The target is an integron gene cassette protein from Planctomycetia, or possibly one domain of it. Its site centers on the loop from asparagine through valine, histidine, methionine and tyrosine to cysteine, flanked by strands with charged side chains. The binder is an antibody Fv. All structures and binding effects here come from computation rather than measurement.

Target: MTETLHNGWTLRFRPNVHMYCHELTATRGDHELQVSCEDMPSGGVGIWPYSLEFDTATYADLLVALRSWAADLDADYRLYVSRDEFETN

Starting Fv: VH: QVQLQQSGPGLVKPSQTLSLTCGISGDSISNNIDIWNWLRQSPSRGLEWLGRTNYSGSFDNDYAVSMKSRITINPDTSRNQFSLQLNSVTPEDTAVYYCARFGGSPRYRGDDELQVWGRGTLVTVSS VL: QSVLTQPPSASGTPGQRVTISCSGSSSNIFGGNFNWYQQVPGKPPKLLIYYNDIRPSGVSDRFSGSKSGTSASLAISGLQSEDEADYYCEAYDSKQSVVVFGGGTKLTVL

Backbone model:
């Protein structure tokens, strides 16, 4: 388990909690969220923040944090910002 | 080749603690890619996941919501095993208990090695 | 909390195609990773399908999986007497940090 700070968000990562599954928790002030994070069969790590419901400004700040965090990953990553993006790719 | 050897008593009295042990051969409990699980199965409840332990710098545990108040899973690196303790048992805890290794993903292992299950231990809770 | 619902039984005759459904709740992770297990009496469950539709090496291509939203389906083509077993679906609930199994489906080959 690791805990790092990105764009004002504390990101707690718990790898390998189940087959393919990781747990990524994002915390800032009163906000605490589970961000979907999984290994993909095609390779790399998928990150799916679009399951979260936030106002536009909070969501944009979270996406900056997630991109910064993902850039520190040892593996290829993919950040999916909408359901349509994941389902067409 | 990874193998799991289960041991523990098959009969436990109500209100006592159920204790089972799963020995691991062929790999380390502290590798950072595998997940070490306890499950159980009964005719009335089917297959139930009880909890897990896995290593990432330290051991982390999660338990089924219904079991959190009574369950402990203890990894033991020196003996390369992990145990299940379930307190305050009732006859509803009668089941076949399994330990299992779930691999994290095939990015680390071949997919024919993703899961290994113990043979199961019938535990009967009865007066 | 997530619940996975399966029909308690299914049946078919040799050579038929049979499907087993698994209906999940919206609390599963988007893209949901459904796993399927086959359990022959007297033995532990065996991983049959992982990540919705992938067969581990050694599993017959007569078995296939699919998902749509929070639901999954296991299909068995060319049904054989050896396919008579219990089948379980499974998914991870990331909000509760728990693994969830369906209630199981007993498949009878007639």
């Amino acid at each position: 388990m690791t805990e790092t700070l990105h764009n004002g968000w504390t990101l707690r990562f718990r790898p390998n909690v189940h087959m393919y599954c990781h747990e990524l928790t994002a915390t800032r002030g009163d906000h605490e969220l589970q961000v979907s994070c999984e290994d993909m069969p095609s390779g790399g790590v998928g990150i799916w923040p679009y399951s979260l419901e936030f106002d536009t400004a909070t969501y944009a700040d979270l996406l900056v944090a997630l991109r910064s965090w993902a850039a520190d990953l040892d593996a290829d990553y993919r950040l999916y910002v909408s359901r349509d993006e994941f389902e067409t790719n | 080749q990874v193998q799991l050897q289960q041991s523990g008593p098959g009969l436990v009295k109500p209100s006592q603690t159920l204790s089972l042990t799963c020995g691991i051969s062929g790999d380390s409990i502290s590798n950072n890619i595998d997940i070490w699980n306890w499950l159980r199965q009964s005719p009335s409840r089917g297959l139930e996941w009880l909890g897990r332990t896995n290593y990432s710098g330290s051991f982390d545990n999660d338990y089924a919501v219904s079991m959190k108040s009574r369950i402990t899973i203890n990894p033991d690196t020196s003996r390369n095993q992990f145990s299940l303790q379930l307190n305050s048992v009732t006859p509803e805890d009668t089941a076949v208990y399994y330990c299992a290794r779930f691999g994290g993903s095939p990015r680390y292992r071949g997919d024919d090695e993703l899961q290994v299950w113990g043979r199961g231990t019938l535990v009967t809770v009865s007066s | 909390q997530s619940v996975l619902t399966q029909p308690p039984s299914a049946s078919g005759t040799p050579g038929q195609r049979v499907t087993i459904s698994c209906s999940g709740s919206s609390s599963n992770i988007f893209g949901g990773n459904f796993n399927w297990y086959q359990q022959v009496p007297g033995k532990p469950p065996k991983l049959l399908i992982y990540y919705n539709d992938i067969r581990p090496s050694g599993v017959s291509d007569r078995f296939s999986g699919s998902k749509s939203g929070t639901s999954a389906s296991l299909a068995i083509s060319g049904l054989q007497s050896e396919d008579e077993a219990d089948y379980y679906c499974e998914a991870y609930d990331s909000k509760q940090s728990v693994v969830v199994f369906g209630g199981g489906t007993k498949l009878t080959v007639l």

Numbering is sequential along each chain. Binder residues are marked VH or VL, and unmarked residues belong to the target. Each design is made from the template, the best design so far, and compared with it.

## Design 1

When VL Phe30→Gly is introduced into the starting Fv, predicted binding improves. The CDR-L1 phenylalanine only grazes Ser36 and Glu38, and glycine makes no lasting contact. Nearby, the VL Asn33 backbone gains a hydrogen bond to Glu38, so removing the ring may let the loop settle against the target. This becomes the template.

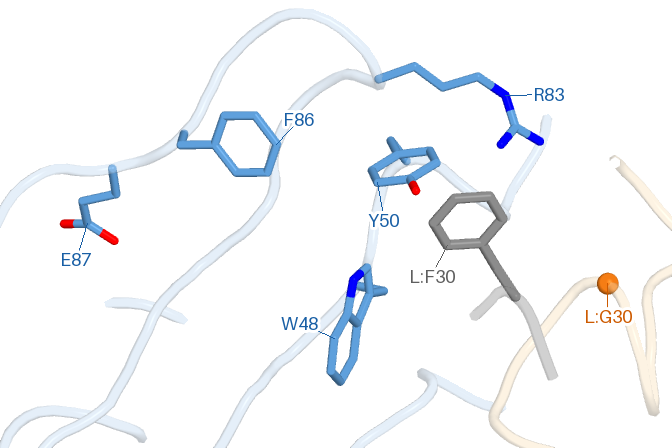
VL Phe30→Gly near Trp48, Arg83 and Phe86, with the old side chain gray, the new one orange and target residues blue. Dashes in these pictures mark polar contacts in a single prediction; the text counts only contacts that most of the models share.

## Design 2

The variant VH Arg52→Phe/VL Tyr51→Leu is predicted to destabilize binding. Both new residues still pack, VH Phe52 on Val17 and VL Leu51 on Tyr20 and Pro41. However, the arginine's hydrogen bond to the Val17 backbone and the tyrosine's to Glu38 disappear. These losses seem to outweigh removing a positive charge beside Arg14, though either mutation could be responsible.

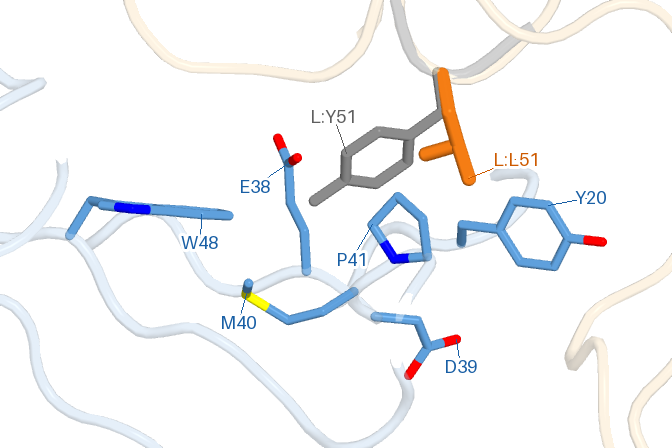
VL Tyr51→Leu with Tyr20, Glu38 and Pro41.

## Design 3

With VH Asp60→Gln, the Fv is expected to bind much like the template. A CDR-H2 salt bridge to Arg14 gives way to glancing contact with Met1 and Arg14. The bridge appears dispensable, perhaps because VH Asp62 can also pair with that arginine.

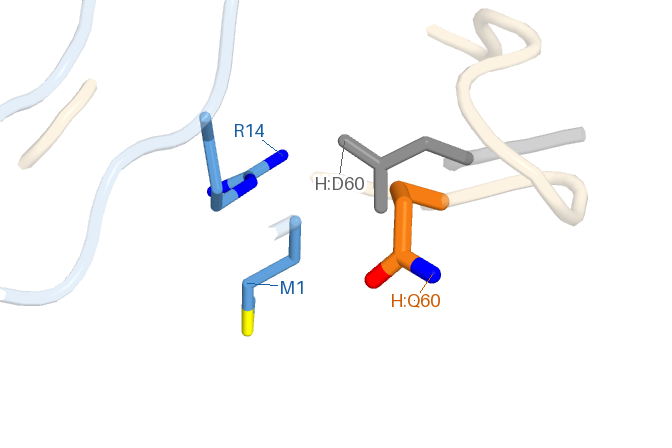
VH Asp60→Gln with Met1 and Arg14.

## Design 4

Engineered into the template, VL Val99→Arg greatly loosens modelled binding. The CDR-L3 valine packs on His18. Arginine does too and adds a hydrogen bond, but VL Glu90 and VH Phe102 stop packing on that histidine, and VH Phe102 also leaves Met19. The long, charged side chain probably crowds a snug pocket.

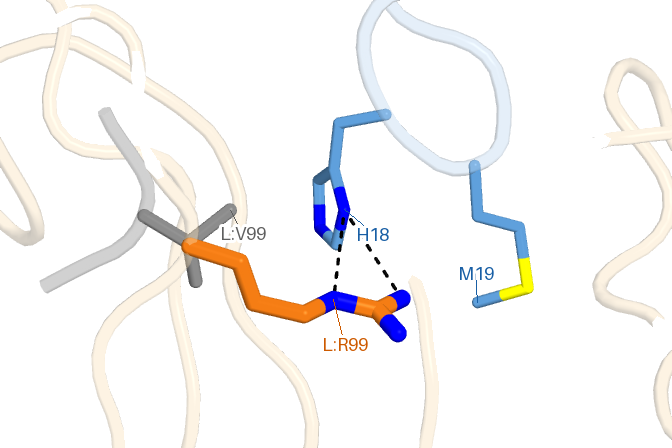
VL Val99→Arg with His18 and Met19.

## Design 5

For this Fv, VH Leu114→Met is predicted to be neutral. The CDR-H3 leucine rests on Met19, and the more flexible methionine reaches Tyr20 as well, with no evident benefit.

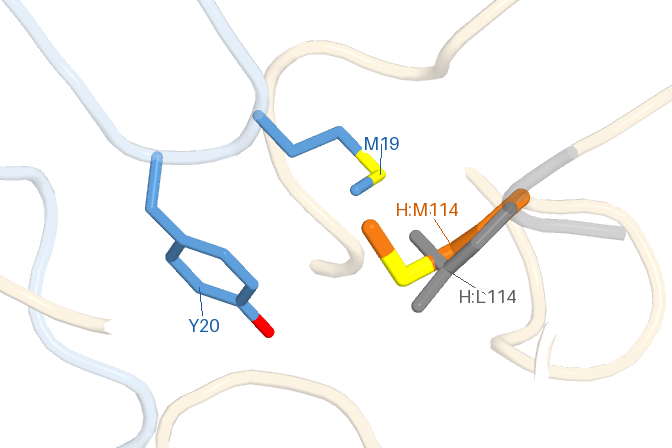
VH Leu114→Met with Met19 and Tyr20.

## Design 6

When VH Leu114→Tyr is introduced, computed binding is essentially unchanged. Tyrosine keeps the Met19 packing and hydrogen-bonds to the Tyr20 backbone, while the VL Asn33 and VL Phe34 backbones also bond to Tyr20. Covering Met19, as all three side chains do, may be enough here.

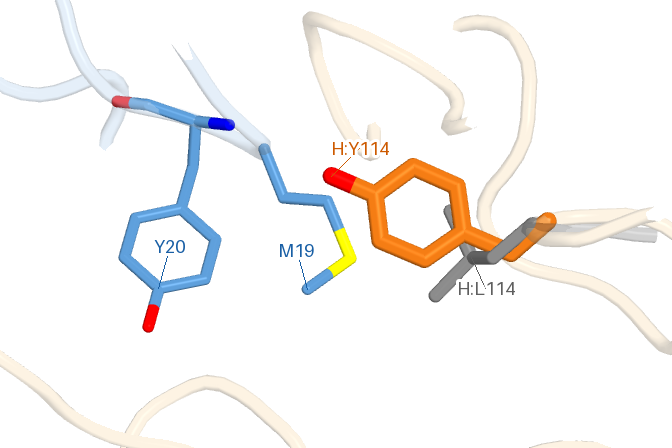
VH Leu114→Tyr with Met19 and Tyr20.

## Design 7

The variant VL Asn35→Gly/VL Val99→Thr is predicted to be strongly destabilizing. Glycine gives up a faint contact with His18. Threonine, about the size of valine, packs on His18 and hydrogen-bonds to it, yet VL Glu90 again loses its packing there. Together with Design 4, this suggests that VL 99 should stay nonpolar, although the glycine may share the blame.

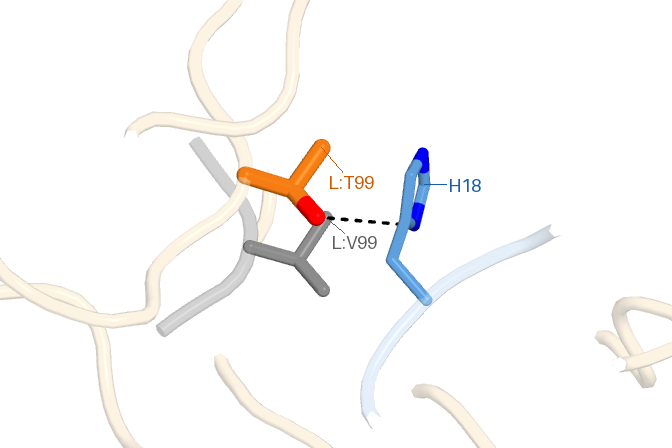
VL Val99→Thr with His18.

## Design 8

With VL Ser94→Pro, the Fv is expected to bind about as well as the template. The CDR-L3 serine only brushes Glu23 and Gln34, whereas proline packs on Ser36. A backbone hydrogen bond to Glu38 shifts from VL Asn33 to VL Gly31, apparently an even trade.

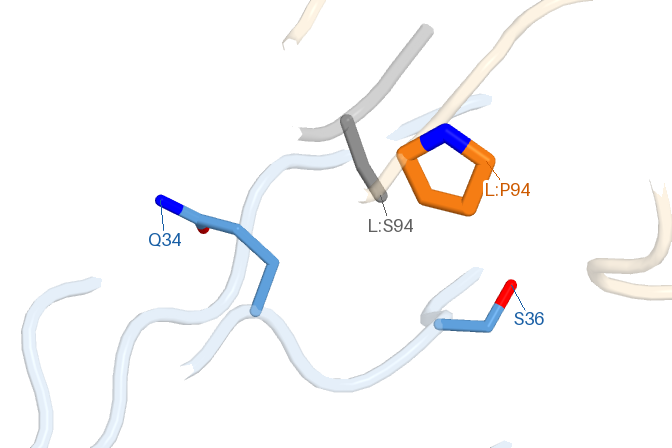
VL Ser94→Pro with Gln34 and Ser36.

## Design 9

Engineered into the template, VH Ser105→Leu/VL Ser94→Arg tightens predicted binding. The arginine packs on Ser36 and forms a salt bridge with Glu38. In CDR-H3, leucine loosens the serine's contact with Asp39, and VH Gly104 loses a backbone hydrogen bond to Tyr20. Since proline reached Ser36 without benefit, the charge pair is the likelier source of the gain, though the mutations are not tested separately. Both enter the template.

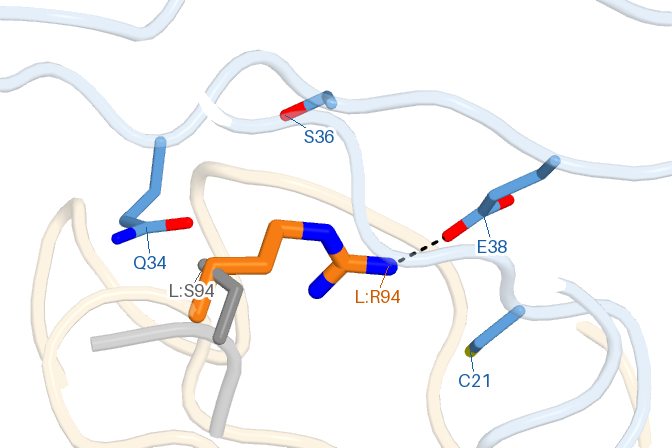
VL Ser94→Arg with Gln34, Ser36 and Glu38.

## Design 10

For this Fv, VL Gly30→Tyr/VL Asn35→Asp hinders modelled binding. Aspartate gains packing on Met19 and Tyr20 and a hydrogen bond to Tyr20, while the new tyrosine finds no steady partner. Between them, VL Gly31 loses its backbone bond to Ser36, and VL Asn33 loses its backbone bond and packing with Glu38. A ring at VL 30 may again displace CDR-L1, but the added charge could also hurt.

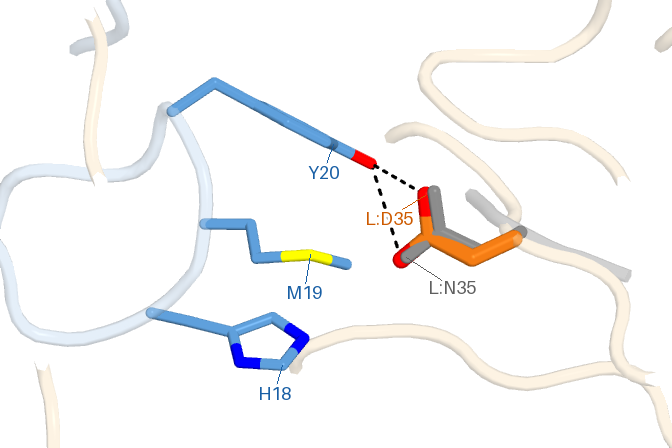
VL Asn35→Asp with His18, Met19 and Tyr20.

## Design 11

When VH Ser56→Thr/VH Phe102→Tyr is introduced, predicted binding hardly changes. Threonine firms up a light CDR-H2 contact with Pro15. Tyrosine lies on His18 and Met19 as phenylalanine does, so its hydroxyl seems to be tolerated.

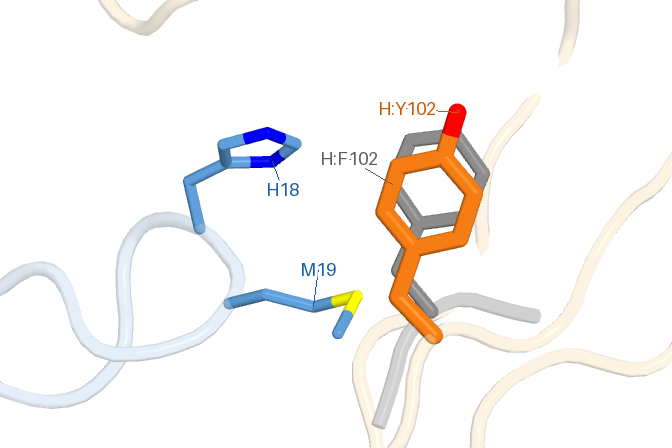
VH Phe102→Tyr with His18 and Met19.

## Design 12

The variant VH Ser56→Asn/VH Gly103→Gln is computed to be neutral. Asparagine also packs on Pro15, and glutamine, like the CDR-H3 glycine it replaces, only skims Met19. Closer contact with Pro15 again brings no apparent gain.

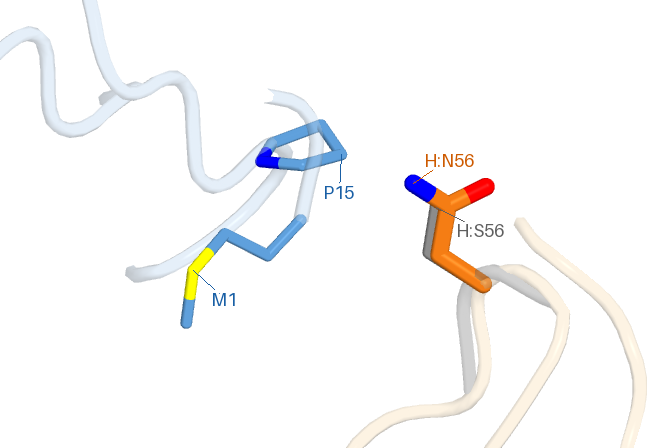
VH Ser56→Asn with Met1 and Pro15.

## Design 13

With VH Phe102→Trp/VL Arg94→Ser, the Fv is expected to bind more loosely. Tryptophan keeps the packing on His18 and Met19, while serine gives up both Ser36 and the Glu38 salt bridge. This supports a role for the arginine, though a cost from the larger ring cannot be excluded.

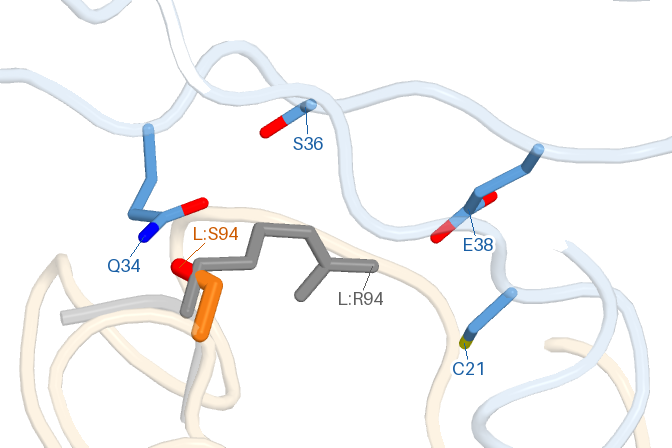
VL Arg94→Ser with Gln34, Ser36 and Glu38.

## Design 14

Engineered into the template, VL Asn33→Ile weakens predicted binding. The asparagine hydrogen-bonds to Glu38 through both side chain and backbone. Isoleucine packs on Tyr20, Cys21 and Glu38 but makes neither bond, and VH Asn54 loses its bond to the Asn16 backbone. Nonpolar contact seems a poor substitute beside a carboxylate that needs donors.

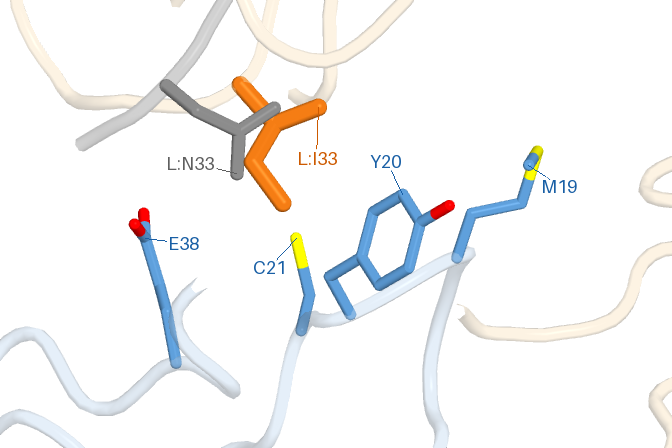
VL Asn33→Ile with Tyr20, Cys21 and Glu38.

## Design 15

For this Fv, VH Ile35→Leu/VL Tyr92→Glu severely hinders predicted binding. In the template, the CDR-H1 isoleucine packs on Asn16 and His18, and the CDR-L3 tyrosine spans Val17, His18 and Cys21. The mutant docks differently, with leucine on Pro41 and glutamate just reaching Tyr20. Losing the ring is a plausible cause, but the new pose obscures each mutation's part.

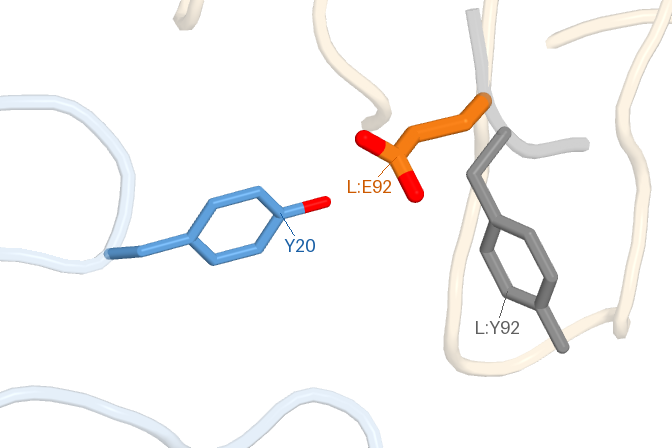
VL Tyr92→Glu with Tyr20, the old binder laid onto the new pose.

## Design 16

When VL Tyr50→Asp is introduced, modelled binding stays about the same. This framework tyrosine packs on Tyr20, and aspartate keeps contact while adding a hydrogen bond, which may make up for the lost ring.

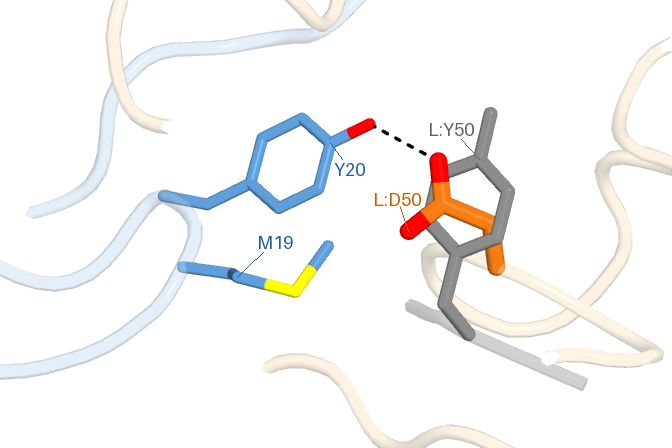
VL Tyr50→Asp with Met19 and Tyr20.

## Design 17

The variant VH Asp34→Phe/VL Tyr92→Asp is predicted to be strongly destabilizing. Neither residue at VH 34 holds a target contact. VL Asp92 still meets His18 and Cys21 but loses Val17. Both designs with an acid at VL 92 fare badly, suggesting that this patch needs the ring, although each carries a second mutation.

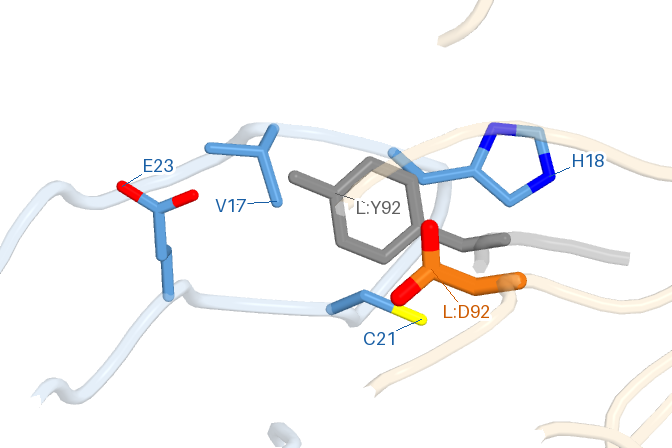
VL Tyr92→Asp with Val17, His18 and Cys21.

## What the target favors

The best overall is Design 9, which carries VL Phe30→Gly/VL Ser94→Arg/VH Ser105→Leu. It is predicted to bind far better than the starting Fv, with a confidently modelled interface.

Final Fv: VH: QVQLQQSGPGLVKPSQTLSLTCGISGDSISNNIDIWNWLRQSPSRGLEWLGRTNYSGSFDNDYAVSMKSRITINPDTSRNQFSLQLNSVTPEDTAVYYCARFGGLPRYRGDDELQVWGRGTLVTVSS VL: QSVLTQPPSASGTPGQRVTISCSGSSSNIGGGNFNWYQQVPGKPPKLLIYYNDIRPSGVSDRFSGSKSGTSASLAISGLQSEDEADYYCEAYDRKQSVVVFGGGTKLTVL

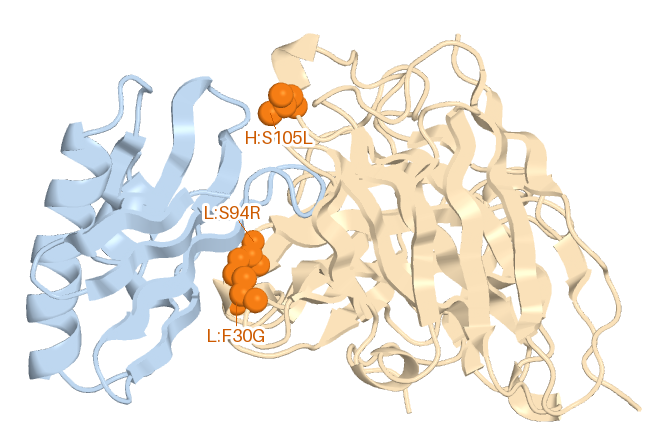
The final complex, with the target pale blue, the binder pale orange and side chains that differ from the start as orange spheres.

The predictions favor a close fit around His18 and its neighbors: small, nonpolar VL Val99, aromatic VL Tyr92, and phenylalanine or tyrosine at VH 102, alongside VH Ile35 and the hydrogen bond from VL Glu90. At Glu38 they favor donors and positive charge, supplied by VL Asn33, VL Tyr51 and VL Arg94, with glycine at VL 30 apparently giving CDR-L1 room. VH Arg52, bonded to the Val17 backbone, also seems worth keeping.

VH 56, VH 60, VH 103, VH 114 and VL 50 tolerate the substitutions tried, without predicted gain. The models argue against polar residues at VL 99, acids at VL 92, rings at VL 30, and trading hydrogen bonds to Glu38 for nonpolar packing.